Target, a STAS/SEC14 domain-containing protein from Marinilabiliales bacterium: MIEKRKDEFGEYLFVKSNSMVNIEDMIAGIQYLENDNSLPRKLRIIEDARSAEVNFSPIDTSELSEHMHKVALKYDYIKHAVIHSNPRNTAMAMLVQKNKKDQNYFLEVFSTFEGAIHWLKNS

Starting nanobody binder, numbered sequentially along its chain: QVQLQESGGGLVQAGGSLRLSCAVSGIIRKFNLRYWYRQAPGKQRELVAIIVGRVMTRYADSAKGRFTISRDNTKNTVYLQMDNLKPEDTAVYYCNAQKGSGQYWGQGTQVTVSS

Here is the predicted structure of the unmutated complex.
């Protein structure tokens, strides 16, 4: 589920992931960002993935990083907070974070919604 | 060659329901971004709904709570379930599929909602 939301700092995206997520699903999400011309150039995303199951390998992170780099060229920056609730999914998200190569896509991993929101508001 | 075919349009009374279908045929069968648009007489084409990948959805404000986009992964078909239809929903409905820089459009299906 993808929703546009507003706070005191403007428009942001709320994304809720609640199923098995493979590399194709992640790439589709990035392609959505590439193709939606209605999004702010200073893009803030909160992704609630606490109910999701991540199903891809460390090898896939290079492909994902290339797509992330390409989409970042469209925006001034992207701040993407991802919320995971279990250690395995958290470790996979951190591997994606470590392997990203671009300077304008800021990916951060959180265990709580409150932490993610605080980061999006104060960075 | 890729072709999109809409079906399920027609005439319905206000408060009624319709289910639109969009089938994809041709060599390229997988599209990560699937859209429904509509165009009313004298108006610009507007977005109705998006399905991203298998399950992620977004709706225009006018469609939220009344319309549901879904897909059948085995048939490469996308649906738009339209409930509680209003006369202002009268339009030609178009499906669109996008992969990379390629966009593919259907011919459209007429939806007419009588008061």
């Amino acid at each position: 589920m993808i929703e546009k939301r507003k706070d005191e700092f403007g428009e942001y995206l709320f994304v809720k992931s609640n199923s098995m997520v493979n590399i194709e699903d992640m790439i589709a999400g990035i392609q959505y960002l590439e193709n939606d011309n209605s999004l702010p150039r200073k893009l803030r995303i909160i992704e609630d993935a606490r109910s999701a199951e991540v199903n891809f390998s460390p090898i896939d992170t290079s492909e994902l990083s290339e797509h992330m780099h390409k989409v970042a060229l469209k925006y001034d920056y992207i701040k993407h907070a991802v919320i995971h609730s279990n250690p395995r999914n958290t470790a996979m998200a951190m591997l994606v974070q470590k392997n990203k190569k671009d300077q304008n896509y800021f990916l951060e991993v959180f265990s709580t919604f409150e932490g993610a929101i605080h980061w999006l508001k104060n960075s | 060659q890729v072709q999109l075919q809409e079906s399920g349009g027609g005439l319905v009374q206000a408060g009624g329901s319709l289910r639109l279908s969009c089938a994809v045929s041709g060599i390229i069968r997988k599209f990560n971004l699937r859209y429904w648009y509509r165009q009313a007489p004298g108006k610009q084409r507007e977005l109705v709904a998006i399905i991203v990948g298998r399950v992620m959805t977004r709706y225009a404000d006018s469609a939220k709570g009344r319309f549901t986009i879904s897909r059948d992964n085995t048939k490469n078909t996308v649906y738009l379930q339209m409930d509680n239809l209003k006369p202002e929903d009268t339009a030609v409905y178009y499906c669109n599929a996008q992969k990379g820089s390629g966009q593919y459009w259907g011919q459209g299906t007429q939806v007419t909602v009588s008061s």

All structures and binding outcomes here are computed predictions, with no affinity measurements behind them.

## Round 1

What happens when the starting binder, our first template, receives M56E+T57I in CDR2?

Result: The pair is predicted to be strongly deleterious and is discarded. In the template, Met56 rests against the target's Met1, Ile2 and Val15, while Thr57 forms a backbone-to-backbone hydrogen bond with Ile2. The variant cannot be placed reliably. A charge on that greasy patch is a plausible cause, though T57I may contribute.

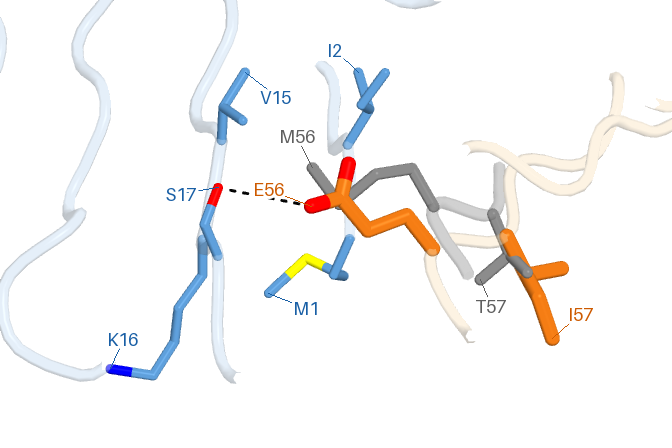
M56E+T57I near target Met1, Ile2 and Val15, with old side chains gray, new ones orange and target residues blue. Only one of the repeated predictions is pictured each time, with dashes for its possible hydrogen bonds; the discussion ignores those that don't recur across predictions.

## Round 2

How does the binder fare with M56L+Q98K, in CDR2 and CDR3?

Result: It is a better predicted binder and becomes the template. Leu56 keeps methionine's contacts with target Met1, Ile2 and Val15, perhaps filling the space with less flexibility to lose. Binder Gln98 hydrogen-bonds to target Asn35, whereas Lys98 only grazes it. Neither mutation can be credited alone.

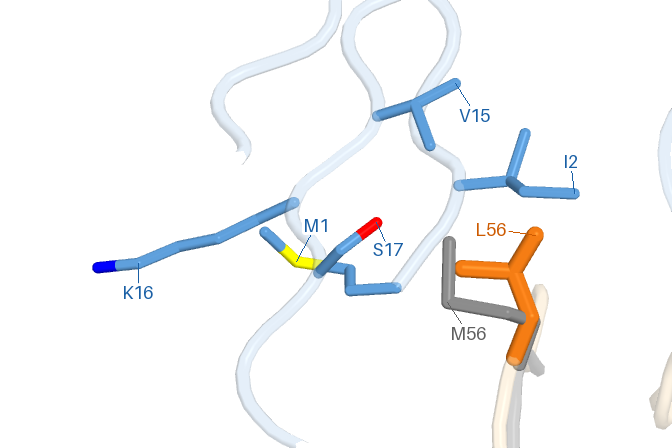
M56L beside target Met1, Ile2 and Val15.

## Round 3

What follows from L33M+G53Y, which puts methionine in CDR1 and a ring in CDR2?

Result: The mutations are predicted to diminish binding sharply, so the template stays. Binder Leu33 lies against target Gln31, Tyr32 and Asn35, and Met33 loses the last of these. Where binder Gly53 just brushes target Ala28, Tyr53 contacts Glu24, Asp25 and Ala28 and hydrogen-bonds to Glu24. Added contacts evidently need not mean a better fit.

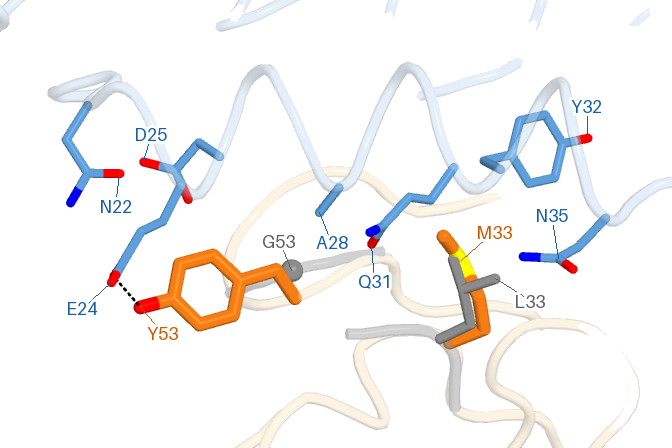
L33M+G53Y with target Glu24, Asp25, Ala28, Gln31, Tyr32 and Asn35.

## Round 4

What does I50R+G53T do in CDR2?

Result: This is a much poorer predicted binder and is dropped. The template's Ile50 sits against target Tyr32, but the variant has no dependable bound model. Arginine may be too long and charged for that spot, or the loop may need the smallness of Gly53, which round 3 also replaces.

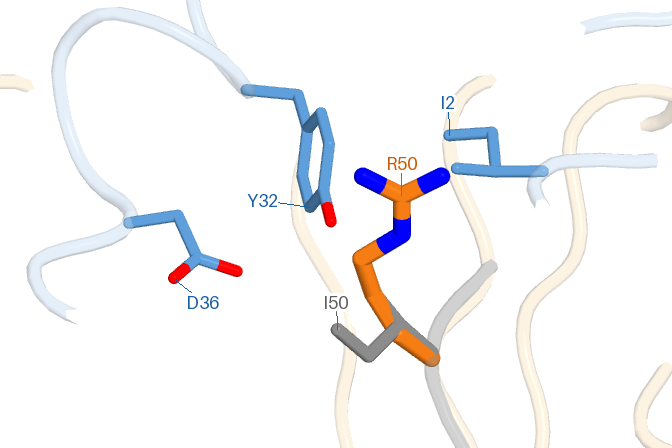
I50R, laid onto the earlier design's pose, near target Ile2, Tyr32 and Asp36.

## Round 5

Does removing two positive charges with K30P+R54T matter?

Result: The change is predicted to be neutral and is not kept. Binder position 30, in CDR1, has no lasting contact either way. In CDR2, Arg54 forms a salt bridge with target Asp25 and a hydrogen bond to the Met20 backbone. Thr54 instead hydrogen-bonds to Asp25 through both backbone and side chain, which may compensate.

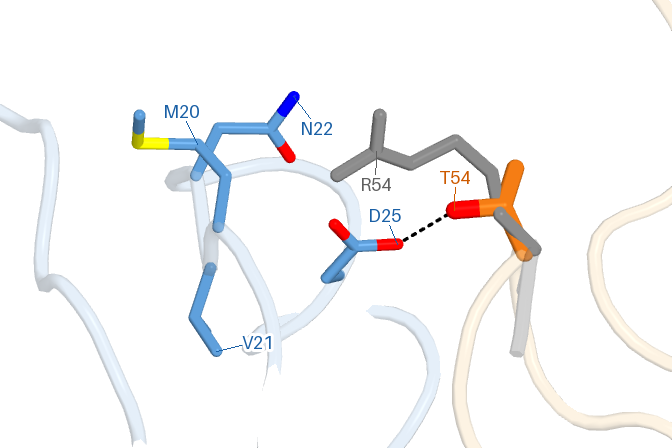
R54T near target Met20, Asn22 and Asp25.

## Round 6

What if two binder leucines turn polar, as in L33R+L56Q?

Result: The combination is predicted to be highly deleterious, and both leucines stay. With no trustworthy pose, the new contacts are unknown. Leu33 covers the target helix around Tyr32 and Leu56 covers the strand patch around Ile2, so lost nonpolar packing at either site could be responsible.

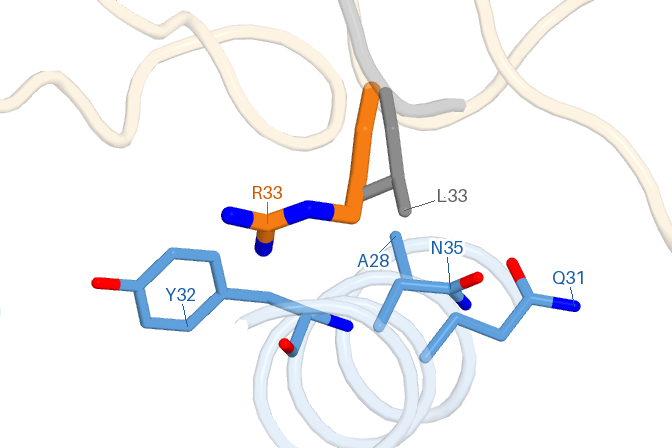
L33R, overlaid on the earlier design's pose, with target Gln31, Tyr32 and Asn35.

## Round 7

How about L33F+R54K, which keeps one site nonpolar and the other positive?

Result: It is predicted to diminish binding greatly and is set aside. No convincing complex emerges. Since binder Arg54 is replaced without net cost in round 5, suspicion falls on Phe33, whose ring may crowd the target helix, although this pair cannot prove it.

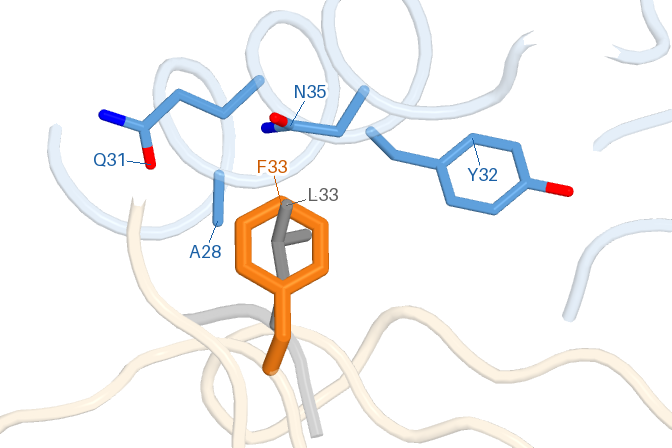
L33F beside target Ala28, Gln31, Tyr32 and Asn35.

## Round 8

What comes of revisiting positions 56 and 98 with L56N+K98R?

Result: The variant is a poorer predicted binder, leaving the template unchanged. Asn56 hydrogen-bonds to the target's Met1 backbone and still touches Ile2, but loses leucine's packing against Met1 and Val15. Binder Val52 gains contact with Ile2, while Arg98, like lysine, only skims target Asn35. The new bond probably fails to repay the lost nonpolar cover.

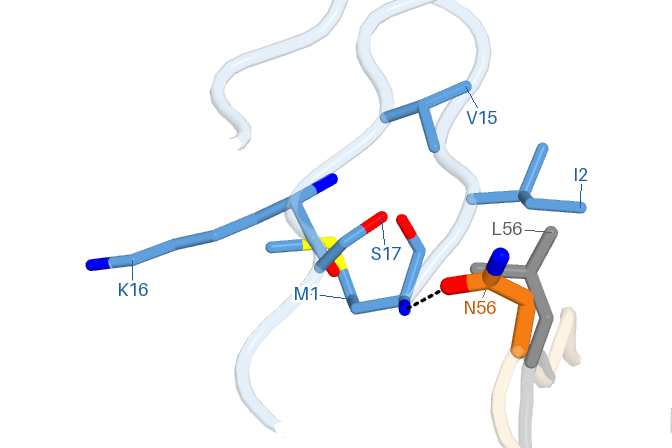
L56N with target Met1, Ile2 and Val15.

## Round 9

What is the effect of K30H+R58W, which brings a ring to each of CDR1 and CDR2?

Result: It is predicted to be neutral, and the template stands. Binder position 30 still has no steady partner. Binder Arg58 touches target Ile2, hydrogen-bonds to Tyr32 and pairs with Asp36, but lies near the positive Lys4. Trp58 keeps only the Ile2 contact, so lost bonds and relieved repulsion may roughly cancel.

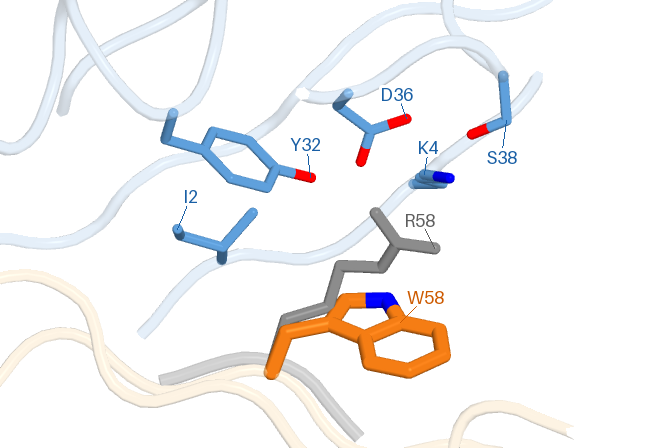
R58W among target Ile2, Lys4, Tyr32 and Asp36.

## Round 10

And if position 58 takes leucine, in R58L+G102A?

Result: This pair is predicted to boost binding and is carried forward. Leu58 gives up arginine's polar bonds but nestles against target Ile2 and Lys4 without charge repulsion. Lysine's long hydrocarbon stem can make a good partner for leucine. Binder position 102, in CDR3, has no stable contact before or after, so R58L is the likelier contributor, though it is not tested alone.

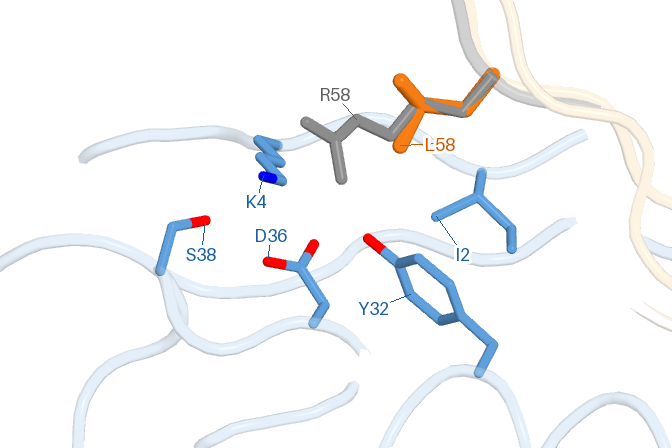
R58L among target Ile2, Lys4, Tyr32 and Asp36.

## Round 11

How does the new template respond to L33T+K98L?

Result: The mutations are predicted to be strongly deleterious and are not adopted. Thr33 hardly reaches target Tyr32, where leucine spans Gln31, Tyr32 and Asn35, and binder Leu56 loses target Val15. Leu98 does settle against target Asn35, and binder Tyr35 gains a hydrogen bond to target Asp36, but these apparently cannot replace the missing packing.

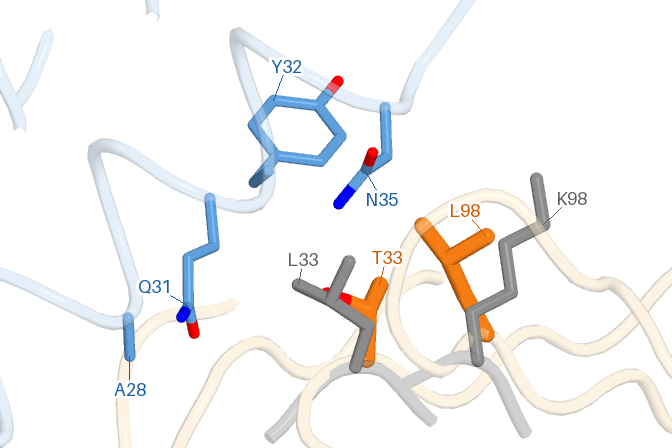
L33T+K98L near target Gln31, Tyr32 and Asn35.

## Round 12

What does a shift toward negative charge, R54H+K99E, bring?

Result: The shift is predicted to be neutral, so the template is retained. His54 trades arginine's links to target Met20 and Asp25 for a hydrogen bond from its own backbone to Asp25, which binder Val55 now also touches. Position 99 in CDR3 has no persistent contact in either design. Again the salt bridge looks replaceable.

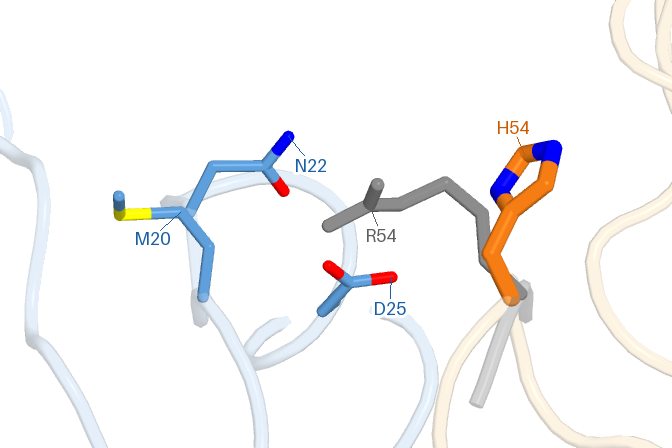
R54H beside target Met20, Asn22 and Asp25.

## Round 13

Where does Y35H+L58K, in CDR1 and CDR2, lead?

Result: It gives a far poorer predicted binder, which is discarded. Lys58 restores the arginine-like bonds to target Tyr32 and Asp36, along with the positive charge near Lys4. That fits a preference for uncharged packing here. However, His35 also loses tyrosine's faint contact with target Asn35 and may share the blame.

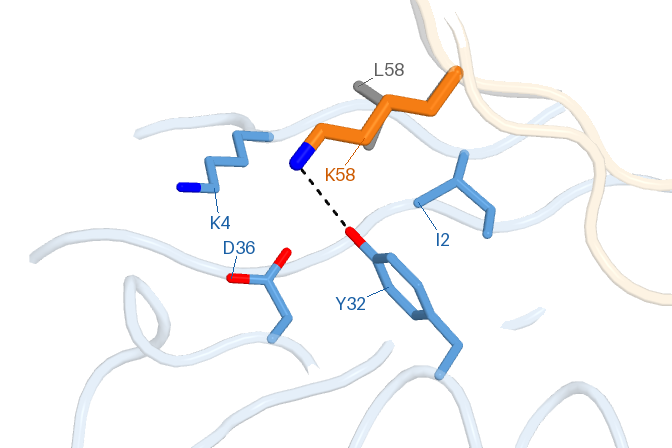
L58K with target Ile2, Lys4, Tyr32 and Asp36.

## Round 14

What do two serines in CDR2, V52S+T57S, do?

Result: They are predicted to diminish binding severely and are dropped. The variant's placement is uncertain. In the template, Val52 fits against target Ala28 and Tyr32, a nonpolar role that serine would fill poorly. Binder Thr57 bonds to target Ile2 through its backbone, which serine could also do, making V52S the likelier cause.

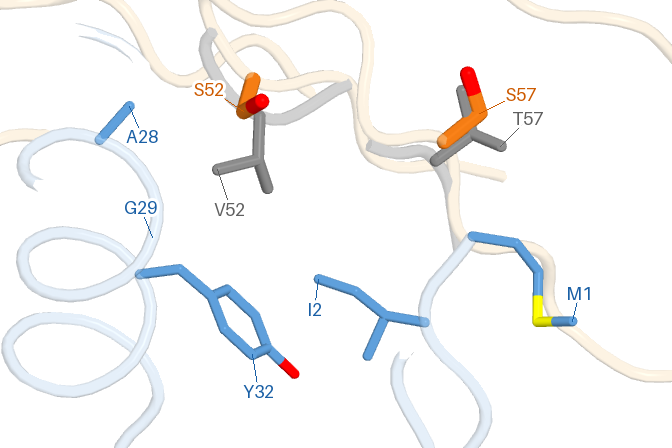
V52S+T57S, laid onto the earlier design's pose, near target Ile2, Ala28 and Tyr32.

## Round 15

How does R54W+L56I fare, pairing a large ring with an isomer of leucine?

Result: It is predicted to be very deleterious, and the template holds. Ile56 touches target Met1 and Ile2 but misses Val15, suggesting that shape matters as well as greasiness. Trp54 replaces arginine's bonds with a backbone hydrogen bond to target Asp25, as the tolerated histidine does, although its bulk could carry a separate cost.

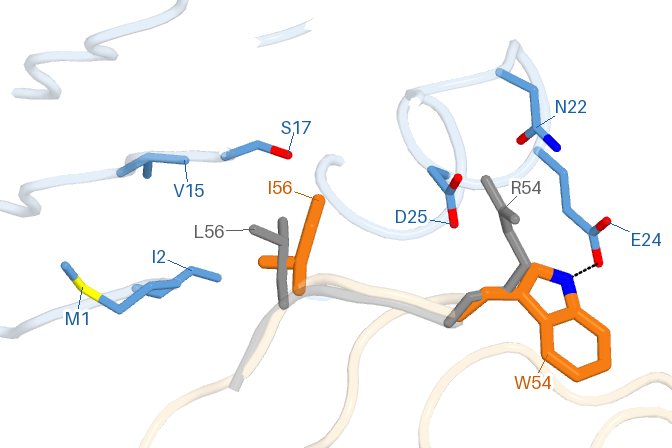
R54W+L56I with target Met1, Ile2, Val15 and Asp25.

## Round 16

What happens when CDR1 receives I28D+N32Y?

Result: The pair is predicted to be beneficial and enters the template. Binder Asn32 touches target Ala28 and hydrogen-bonds to Gln31. Its replacement, tyrosine, spreads over Ile27, Ala28 and Gln31 and bonds to Gln31 through its backbone. The backbones of binder Lys30 and Gly100 also gain hydrogen bonds, to target Gln31 and Asn35 respectively. The ring may seat the loops more closely on the helix. Binder position 28 makes no steady contact either way, but an indirect effect remains possible.

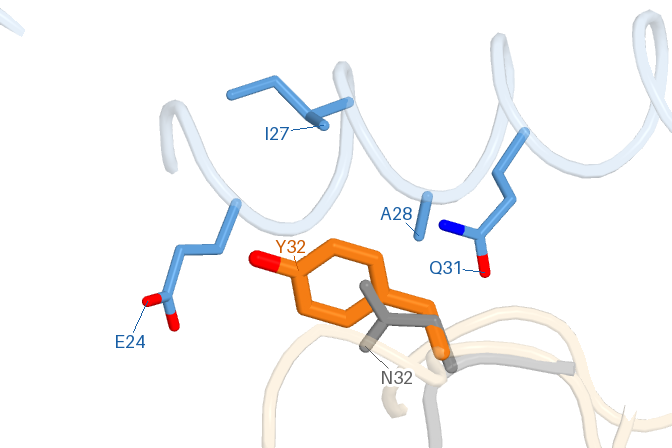
N32Y beside target Glu24, Ile27, Ala28 and Gln31.

## Round 17

What is the outcome of L33I+L56E?

Result: The variant is a much poorer predicted binder and is not kept. Glu56 hydrogen-bonds to target Ser17 and the Met1 backbone, but retains packing only with Ile2. Ile33 loses target Asn35, as does binder Gly100. Binder Val52 and Lys98 pick up packing with target Ile2 and Asn35 respectively, seemingly too little to make up for the leucines.

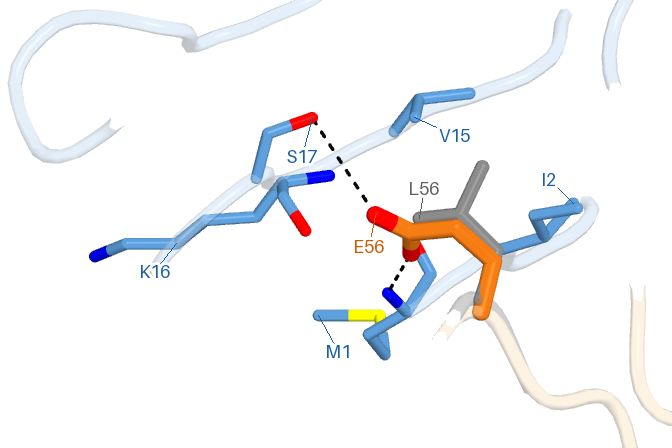
L56E near target Met1, Ile2, Val15 and Ser17.

## Round 18

What does K98Q+K99R do, returning position 98 to its starting residue?

Result: It is predicted to diminish binding markedly, so both lysines stay. Gln98 regains its hydrogen bond and packing with target Asn35, but Arg99 loses the contact that Lys99 makes with target Gln31 in this template. The backbone hydrogen bonds from binder Lys30, Tyr32 and Gly100 also vanish, suggesting that CDR1 and CDR3 settle on the helix together.

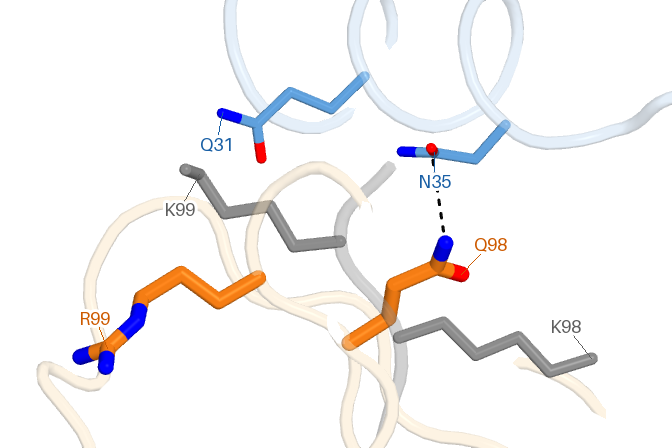
K98Q+K99R with target Gln31 and Asn35.

## The best design and its lessons

The round 16 design, carrying I28D+N32Y+M56L+R58L+Q98K+G102A, is the best overall and a far better predicted binder than the start.

Its sequence: QVQLQESGGGLVQAGGSLRLSCAVSGIDRKFYLRYWYRQAPGKQRELVAIIVGRVLTLYADSAKGRFTISRDNTKNTVYLQMDNLKPEDTAVYYCNAKKGSAQYWGQGTQVTVSS

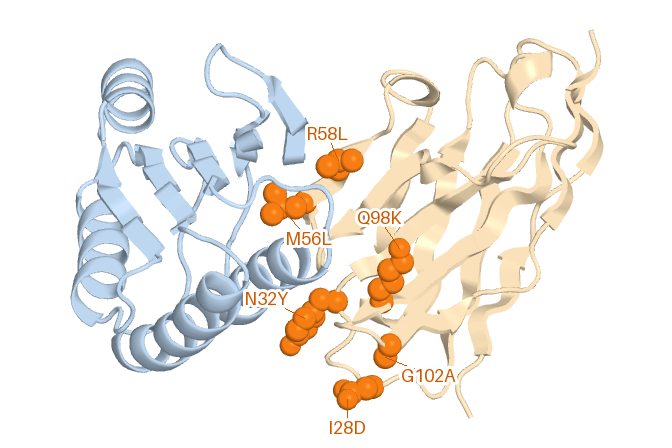
The whole final complex, with the target pale blue, the binder pale orange and side chains that differ from the start as orange spheres.

On the target's strands, the predictions favor binder Leu56 against Met1, Ile2 and Val15, and an uncharged Leu58 against Ile2 and Lys4. Between them, the backbone of binder Thr57 bonds to target Ile2.

On the target's helix, they favor a nonpolar cluster of binder Leu33, Ile50 and Val52 around target Tyr32, with tyrosine at binder position 32 covering target Ile27, Ala28 and Gln31. Lysines at binder positions 98 and 99 accompany backbone hydrogen bonds to target Gln31 and Asn35. Toward the helix's acidic end, binder Arg29 and Arg54 pair with target Glu24 and Asp25, though threonine or histidine appears tolerated at 54.

Because the mutations come in pairs, single-site lessons remain inferences. Still, the predictions disfavor every tested variant that replaces binder Leu33 or Gly53, puts a polar residue at 50, 52 or 56, or returns positive charge to 58. They generally favor well-shaped nonpolar packing over extra side-chain hydrogen bonds gained at its expense.